The target is a DNA-binding MarR family transcriptional regulator from Barrientosiimonas.

Target sequence: MPAPLPSDQELMSRLRRVMHALRHHSMAALEPYDLTPHQARAFLTISRACDDGAPMRLKDLADVLRIAPRSATEVTDALESGDLVRREPSPTDRRAMVLRVTDKGAKVAREVRAAQADQPLLATLSETDRRRLGEILGRLSTRAEATEKP

Starting minibinder sequence: GLTRTEKIHTIKIYQALMKIAKAFVKSLKKQNKEAPSPEIEKEIEEYTDIYYEKEELKLNLQKELQ

Backbone model:
Amino acid sequence: MPAPLPSDQELMSRLRRVMHALRHHSMAALEPYDLTPHQARAFLTISRACDDGAPMRLKDLADVLRIAPRSATEVTDALESGDLVRREPSPTDRRAMVLRVTDKGAKVAREVRAAQADQPLLATLSETDRRRLGEILGRLSTRAEATEKP
Amino acid sequence: GLTRTEKIHTIKIYQALMKIAKAFVKSLKKQNKEAPSPEIEKEIEEYTDIYYEKEELKLNLQKELQ
Repeated sequence: MPAPLPSDQELMSRLRRVMHALRHHSMAALEPYDLTPHQARAFLTISRACDDGAPMRLKDLADVLRIAPRSATEVTDALESGDLVRREPSPTDRRAMVLRVTDKGAKVAREVRAAQADQPLLATLSETDRRRLGEILGRLSTRAEATEKP
Repeated sequence: GLTRTEKIHTIKIYQALMKIAKAFVKSLKKQNKEAPSPEIEKEIEEYTDIYYEKEELKLNLQKELQ
């Protein structure tokens, strides 16, 4: 009993719905911590740099996030106000200030990453399904980049 | 947990979703410039959020493969 093939319009609608469902899950994961998506992006970036043993200065954060220096200052101030991040002297250059996660921040980062990694939409995919989906999406993404000419 | 091979394929899925989200944002910004709309601005924000969330998930999986 084969189903009819969906139209191109229906296929794109399904793709958009899946992408929005992924965002809905992400937003729900941040809600208990009063983090906006922008704040979470900055916070997890700072946390990853600390985990890698290369804590960032504020200018490094602005560069990595591709935001204005004032925006990096504002989001960092919000994270400090929530006791997730603090400025501290660099362990390798005491004249420089770097961004570190607090003890509360380390706990919150761990919990947020765990909640976001729980991807119910992807959880039932076999290895073969993941490979095929990756290949299909890869072709679509390459085509999308190619159509960006002037 | 995912196997090493499943992580590799999942990273490719996230990479592709990031590129698709970026392409949607670029197209929506062009539309919004020509005919500004609060609905389009909201969509731009939504796909931008998707882009950076998938980037975070991808980076975490890449670290697990190290």

All structures and binding effects described here are computed predictions, not laboratory measurements.

## Tyr47Leu

Tyr47, in the binder's second helix, packs against target Met19 and His20 and hydrogen-bonds to the histidine. With leucine in its place, predicted affinity falls sharply. Leu47 only grazes Met19, probably because it lacks the reach of the aromatic ring, and it cannot form the hydrogen bond.

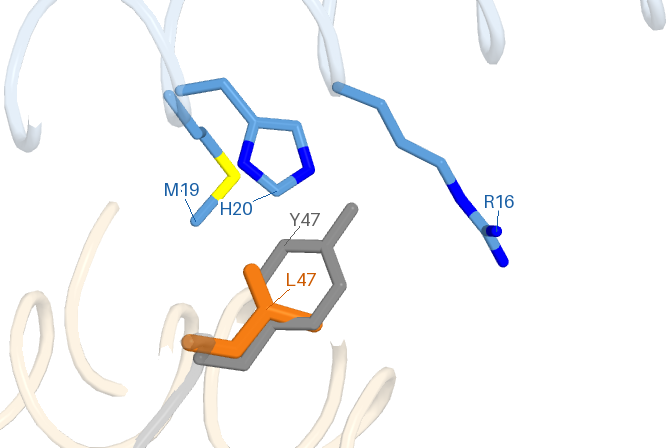
Tyr47Leu beside target Arg16, Met19 and His20, with the old side chain gray, the new one orange and target residues blue. Each close-up shows one of several predicted models, with close polar atoms joined by dashes; a bond that most other predictions lack is treated as absent in the text.

## Ala23Glu and Ile50Ala

Ala23, in the binder's first helix, lightly touches target Ala144 and Glu148, while Ile50 rests on target Met19 and Arg23. The modelled interface deteriorates in this mutant. Glu23 packs against Ala144 but brings a like charge near Glu148, and Ala50 keeps only a trace of contact with Arg23. Repulsion, lost packing or both could be responsible.

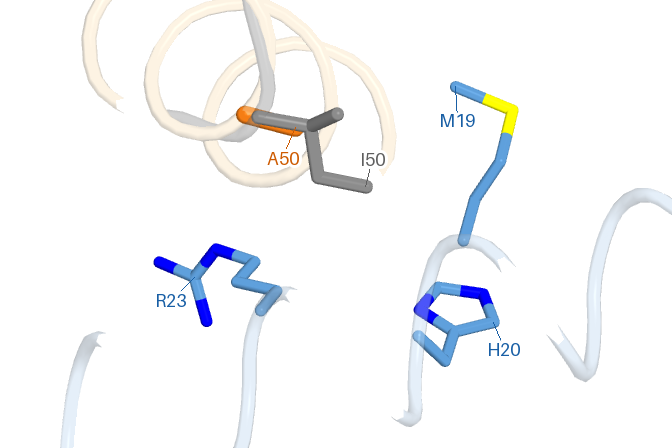
Ile50Ala with target Met19, His20 and Arg23.

## Tyr14Leu

Binder Tyr14 lies against target Leu122 from the first helix. Its replacement by leucine is predicted to be severely damaging. Leu14 finds no stable partner on the target, which suggests that a hydrophobic side chain must also be long enough to cross this gap.

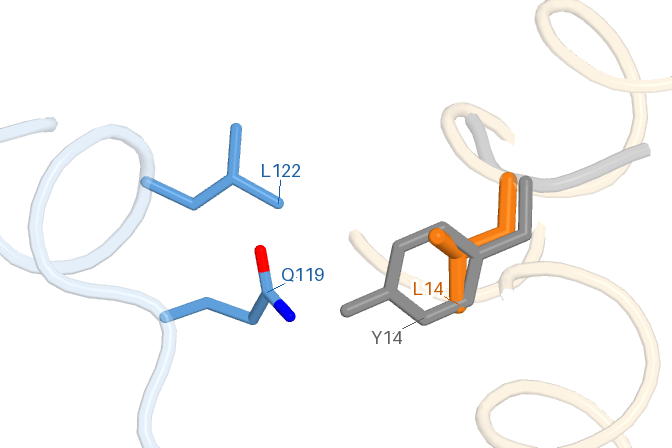
Tyr14Leu near target Gln119 and Leu122.

## Lys19Asp and Phe24Met

In the first helix, binder Lys19 contacts target Ser141 and Glu145, and Phe24 covers target Met12. Predicted affinity falls when both are replaced. Asp19 barely reaches Ser141 and Met24 only brushes Met12. Both sites lose packing, and an acid is probably a poor neighbour for Glu145, but the effects cannot be separated.

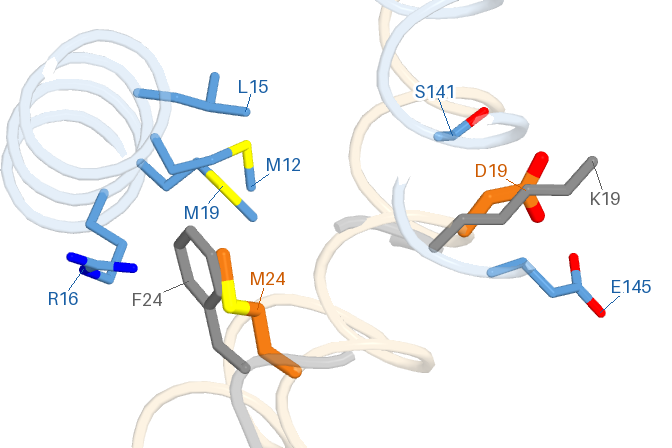
Phe24Met and Lys19Asp with target Met12, Met19, Ser141 and Glu145.

## Thr3Leu and Ala16Ser

Thr3, in the binder's opening loop, has marginal contact with target Glu127, and Ala16 sits on target Leu137. The pair of replacements is predicted to be damaging. Leu3 has no lasting contact, whereas Ser16 stays on Leu137 and hydrogen-bonds to the backbone of target Gly138. The contacts offer no clear explanation.

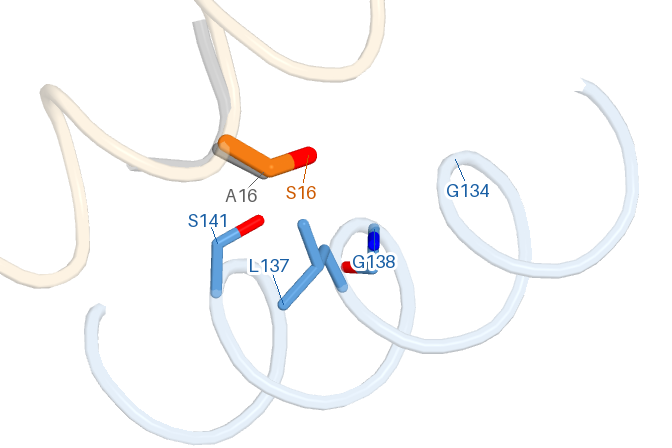
Ala16Ser facing target Gly134, Leu137, Gly138 and Ser141.

## Ile13Phe and Asp49Val

Binder Ile13 packs against target Arg130 and Leu133. On the other helix, Asp49 touches target Pro37 and forms a salt bridge with target Arg23. The modelled interface deteriorates markedly. Phe13 reaches target Leu122, Leu133 and Gly134, while binder Glu6 and His9 lose their packing on Arg130. Val49 gains hydrophobic neighbours, target Met27 and Leu30, but gives up the salt bridge. Either change may contribute.

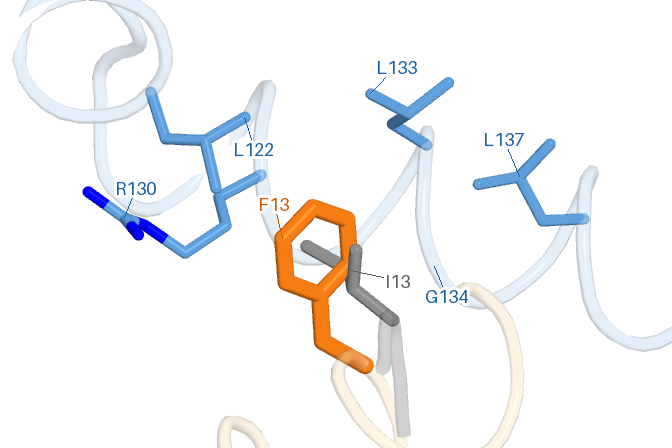
Ile13Phe among target Leu122, Arg130, Leu133, Gly134 and Leu137.

## Ala16Val

This mutant alters only binder Ala16, the residue resting on target Leu137. Predicted affinity falls steeply. Val16 adds contact with target Gly138, but binder Ile13 and Leu17 lose target Leu133 and Leu137, respectively. Branching so close to the backbone may disturb the fit of the neighbouring side chains.

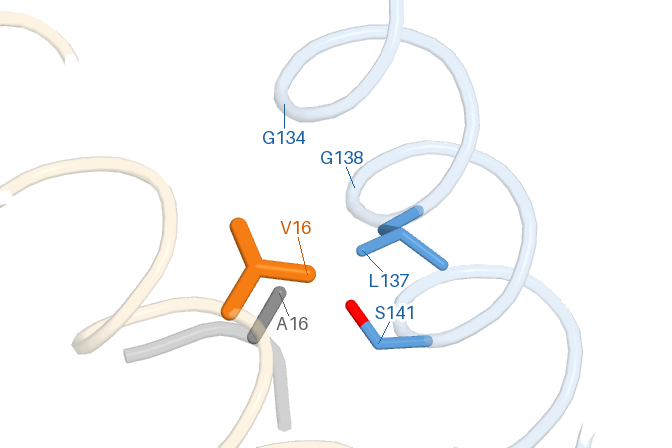
Ala16Val opposite target Leu137 and Gly138.

## Ala16His and Glu53Ile

Binder Ala16, on target Leu137, is replaced together with Glu53, which hydrogen-bonds to target Ser26 from the second helix. The combination is predicted to be tolerated, with no clear gain, so the parent sequence stays. His16 lies along target Leu137 and Gly138 and hydrogen-bonds to target Ser141, while Ile53 simply packs on Ser26. Shape may matter more than size at position 16, although the two replacements could offset each other.

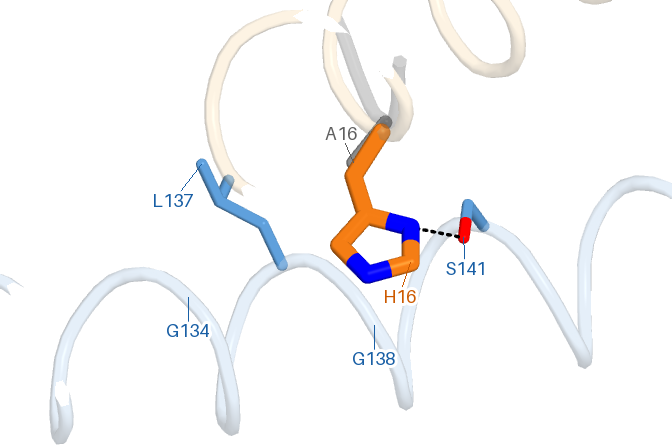
Ala16His with target Leu137, Gly138 and Ser141.

## Tyr47Phe

Phenylalanine keeps the ring of binder Tyr47, which covers target Met19 and His20, and removes the hydroxyl bonded to His20. Predicted affinity falls, though less than with leucine. Phe47 retains both packing partners and adds target Arg16. Ring and hydroxyl therefore each appear to contribute.

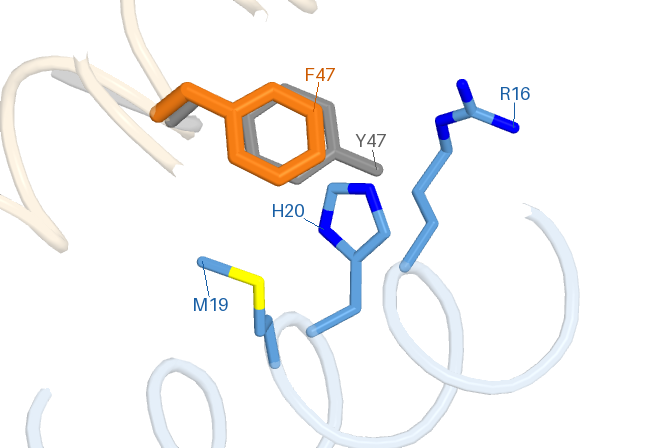
Tyr47Phe against target Arg16, Met19 and His20.

## His9Glu

Early in the first helix, binder His9 packs against target Arg130 and Arg131. The modelled interface deteriorates with glutamate here. Glu9 keeps both contacts and gains a salt bridge to Arg131, so the contacts do not account for the decline.

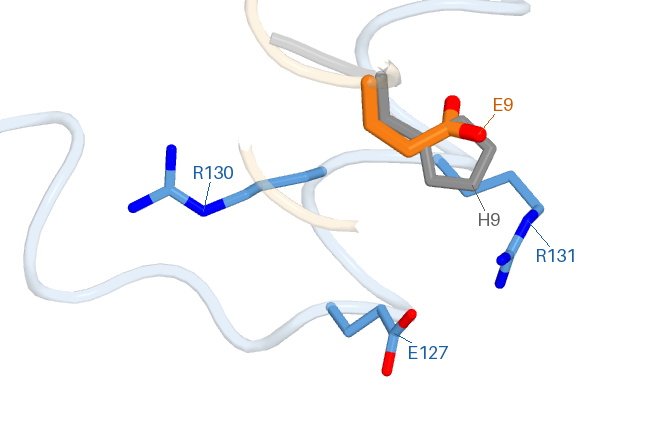
His9Glu near target Glu127, Arg130 and Arg131.

## Glu56Tyr

Binder Glu56, in the second helix, touches target Leu44 and forms salt bridges with target Arg48 and Arg113. Tyrosine is predicted to be damaging. It preserves the Leu44 contact and hydrogen-bonds to Arg113, but this apparently does not make up for the lost charge pairing.

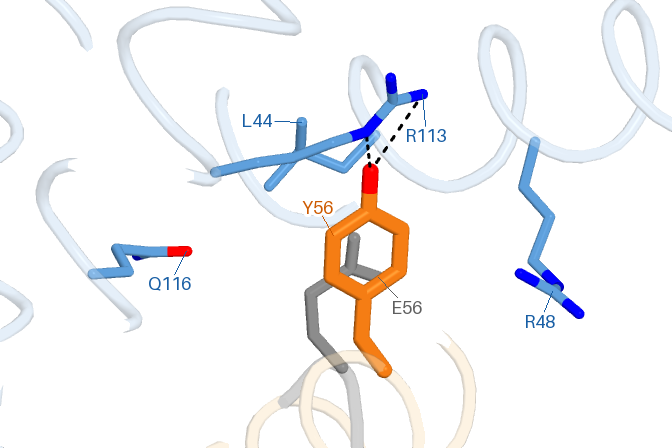
Glu56Tyr with target Leu44, Arg48 and Arg113.

## Glu6Gln and Glu56Gln

This mutant neutralizes binder Glu6, which packs against target Arg130 and the like-charged Glu127, and binder Glu56, the partner of target Arg48 and Arg113. Predicted affinity falls. Gln6 keeps its packing without the repulsion, while Gln56 trades its salt bridges and target Leu44 contact for hydrogen bonds to target Thr45 and Arg48. Position 56 is the likelier cause, though it is not isolated here.

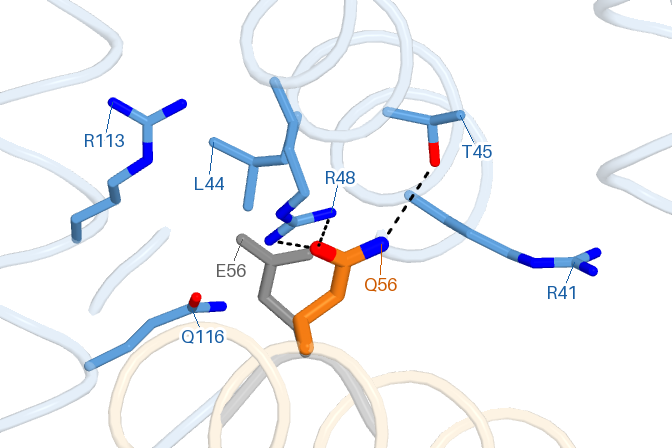
Glu56Gln among target Leu44, Thr45, Arg48 and Arg113.

## Glu53Phe

Binder Glu53 touches only target Ser26, to which it hydrogen-bonds. With phenylalanine, the modelled interface improves, and this mutant becomes the parent sequence. The ring spreads across target Arg23, Ser26, Met27, Leu30 and Pro37. It probably buries a largely hydrophobic patch that neither glutamate nor isoleucine covers.

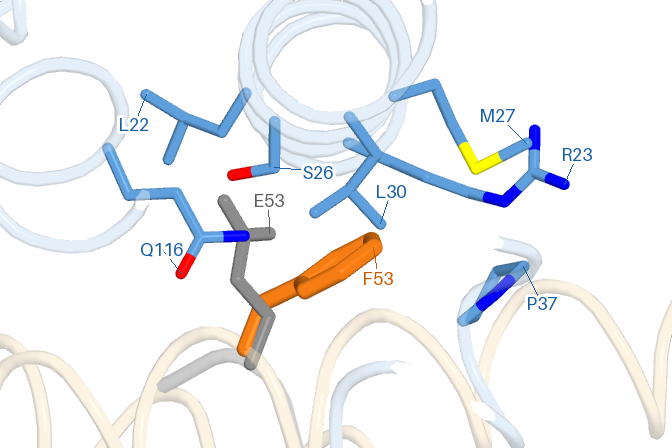
Glu53Phe with target Arg23, Ser26, Met27, Leu30 and Pro37.

## His9Asp and Ala35Asn

Binder His9 lies against target Arg130 and Arg131, whereas Ala35, in the loop between the helices, has no stable target contact. Predicted affinity is essentially unchanged, and neither replacement is kept. Asp9 forms a salt bridge with Arg131, and Asn35 stays clear of the target. As with glutamate, this added charge pair brings no evident benefit.

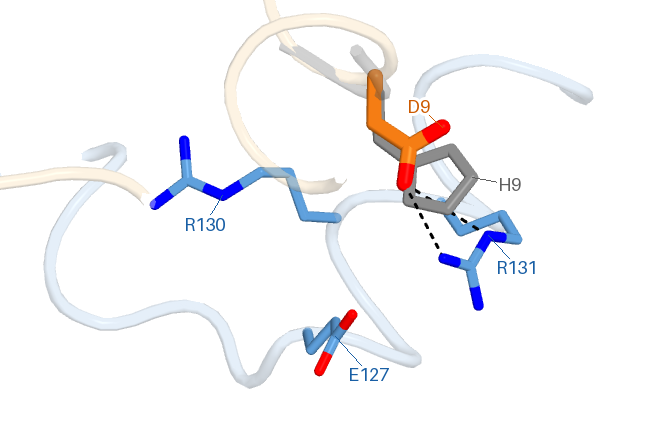
His9Asp beside target Glu127, Arg130 and Arg131.

## Ile13Trp

Tryptophan replaces binder Ile13, which rests on target Arg130 and Leu133. The modelled interface deteriorates drastically. The binder shifts its pose, with Trp13 hydrogen-bonding to target Gln119 and packing against target Leu122 and Leu137, while binder Thr5 and Glu6 leave target Glu127. As the phenylalanine mutant also suggests, an aromatic ring seems too bulky for the original site.

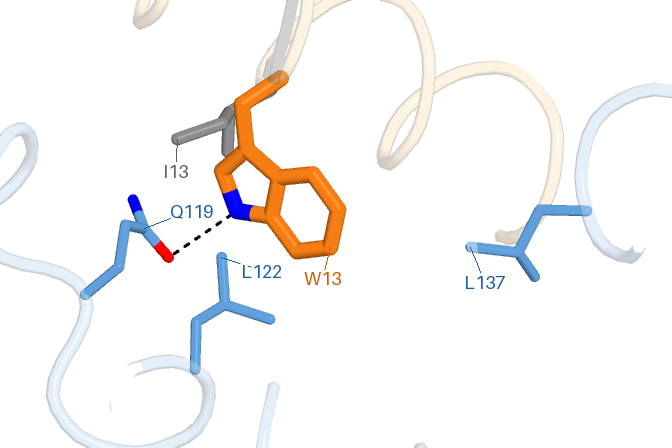
Ile13Trp with target Gln119, Leu122 and Leu137, the old binder being superimposed on the new pose.

## Ala16Val and Tyr52Phe

In the current parent sequence, Ala16 sits on target Leu137, and Tyr52 packs against and hydrogen-bonds to target Arg41. This double replacement is predicted to be highly damaging. Val16 adds contact with target Ser141, but binder Leu17 again loses Leu137. Phe52 keeps its packing without the hydrogen bond. Valine alone produces a similarly large predicted loss and may be sufficient explanation.

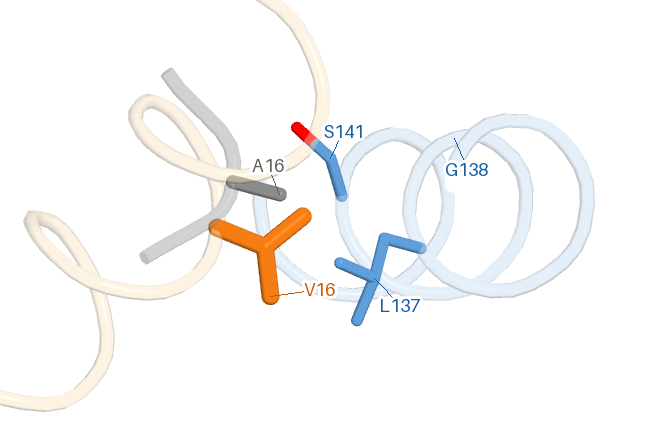
Ala16Val next to target Leu137, Gly138 and Ser141.

## Glu46Ala and Lys54Ala

In the second helix, binder Glu46 contacts target His20 and Arg23, and Lys54 contacts target Leu22. Shortening both is predicted to be advantageous, and the mutant becomes the parent sequence. Ala46 still touches Arg23, while Ala54 has no steady contact. New hydrogen bonds join binder Glu43 to target His20 and binder Asn60 to target Arg113. The helix may settle better without these long side chains, but neither replacement can be credited alone.

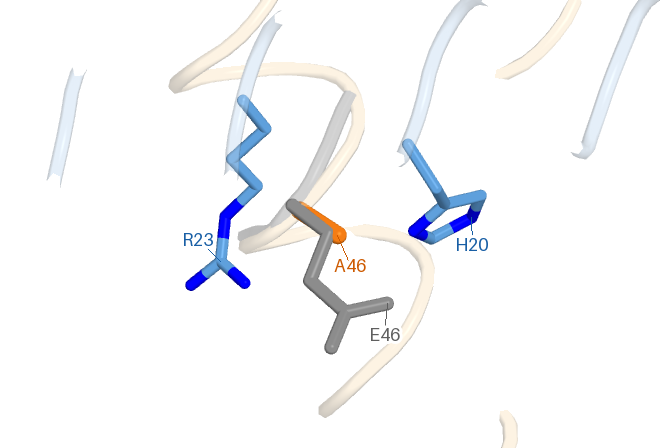
Glu46Ala with target His20 and Arg23.

## Phe24Ile and Glu56Met

Binder Phe24 now packs against target Met12 and Met19, and Glu56 still pairs with target Arg48 and Arg113. The modelled interface is about as good after both replacements, and the parent sequence is retained. Ile24 only skims Met19. Met56 packs against target Ala40, Arg41 and Leu44, and binder Glu55 gains a salt bridge to Arg41. These gains may balance the lost contacts, so an acid at position 56 does not appear indispensable.

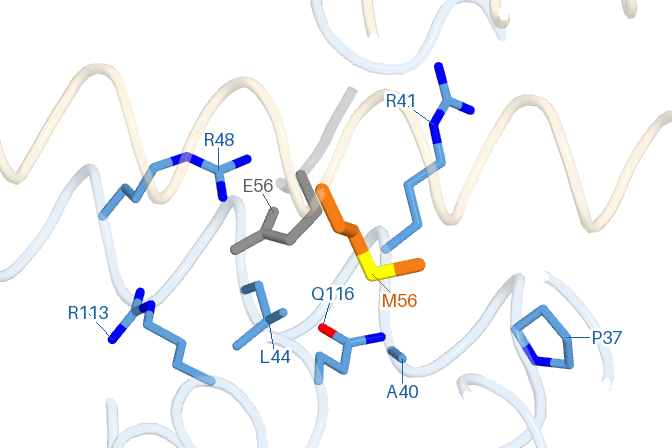
Glu56Met among target Ala40, Arg41, Leu44, Arg48 and Arg113.

## Final design and target preferences

The best design carries Glu53Phe, Glu46Ala and Lys54Ala. Its predicted affinity is far above that of the starting design, and its interface is modelled with confidence.

Final sequence: GLTRTEKIHTIKIYQALMKIAKAFVKSLKKQNKEAPSPEIEKEIEAYTDIYYFAEELKLNLQKELQ

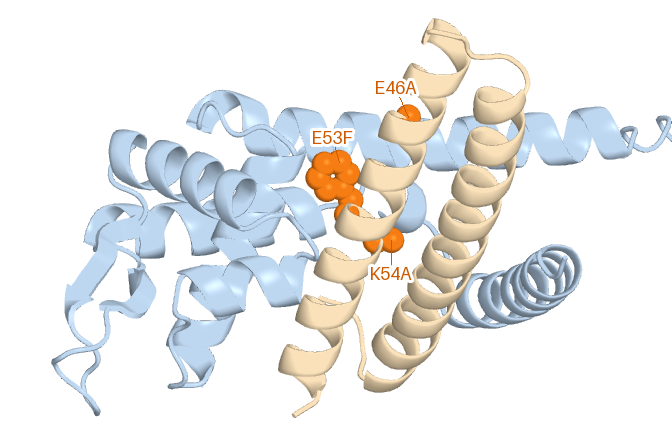
The final complex, with the target pale blue, the binder pale orange and side chains that differ from the start shown as orange spheres.

On the binder's first helix, the predictions favor a close hydrophobic fit: isoleucine at 13 against target Arg130 and Leu133, tyrosine at 14 reaching target Leu122, and alanine at 16 on target Leu137. Histidine at 16 is tolerated in the one combination tried.

On the second helix, they favor tyrosine at 47 for target Met19 and His20, phenylalanine at 53 for the patch around target Met27, Leu30 and Pro37, and alanines at 46 and 54 together. Glutamate at 56 suits target Arg48 and Arg113, although methionine with new packing may substitute. Paired replacements give more tentative support for keeping binder Lys19, Asp49 and Ile50.

The predictions argue against aromatic rings at 13, valine at 16, leucine in place of Tyr14 or Tyr47, and tyrosine or probably glutamine at 56. An acid at 9 gains a salt bridge to target Arg131 without raising predicted affinity.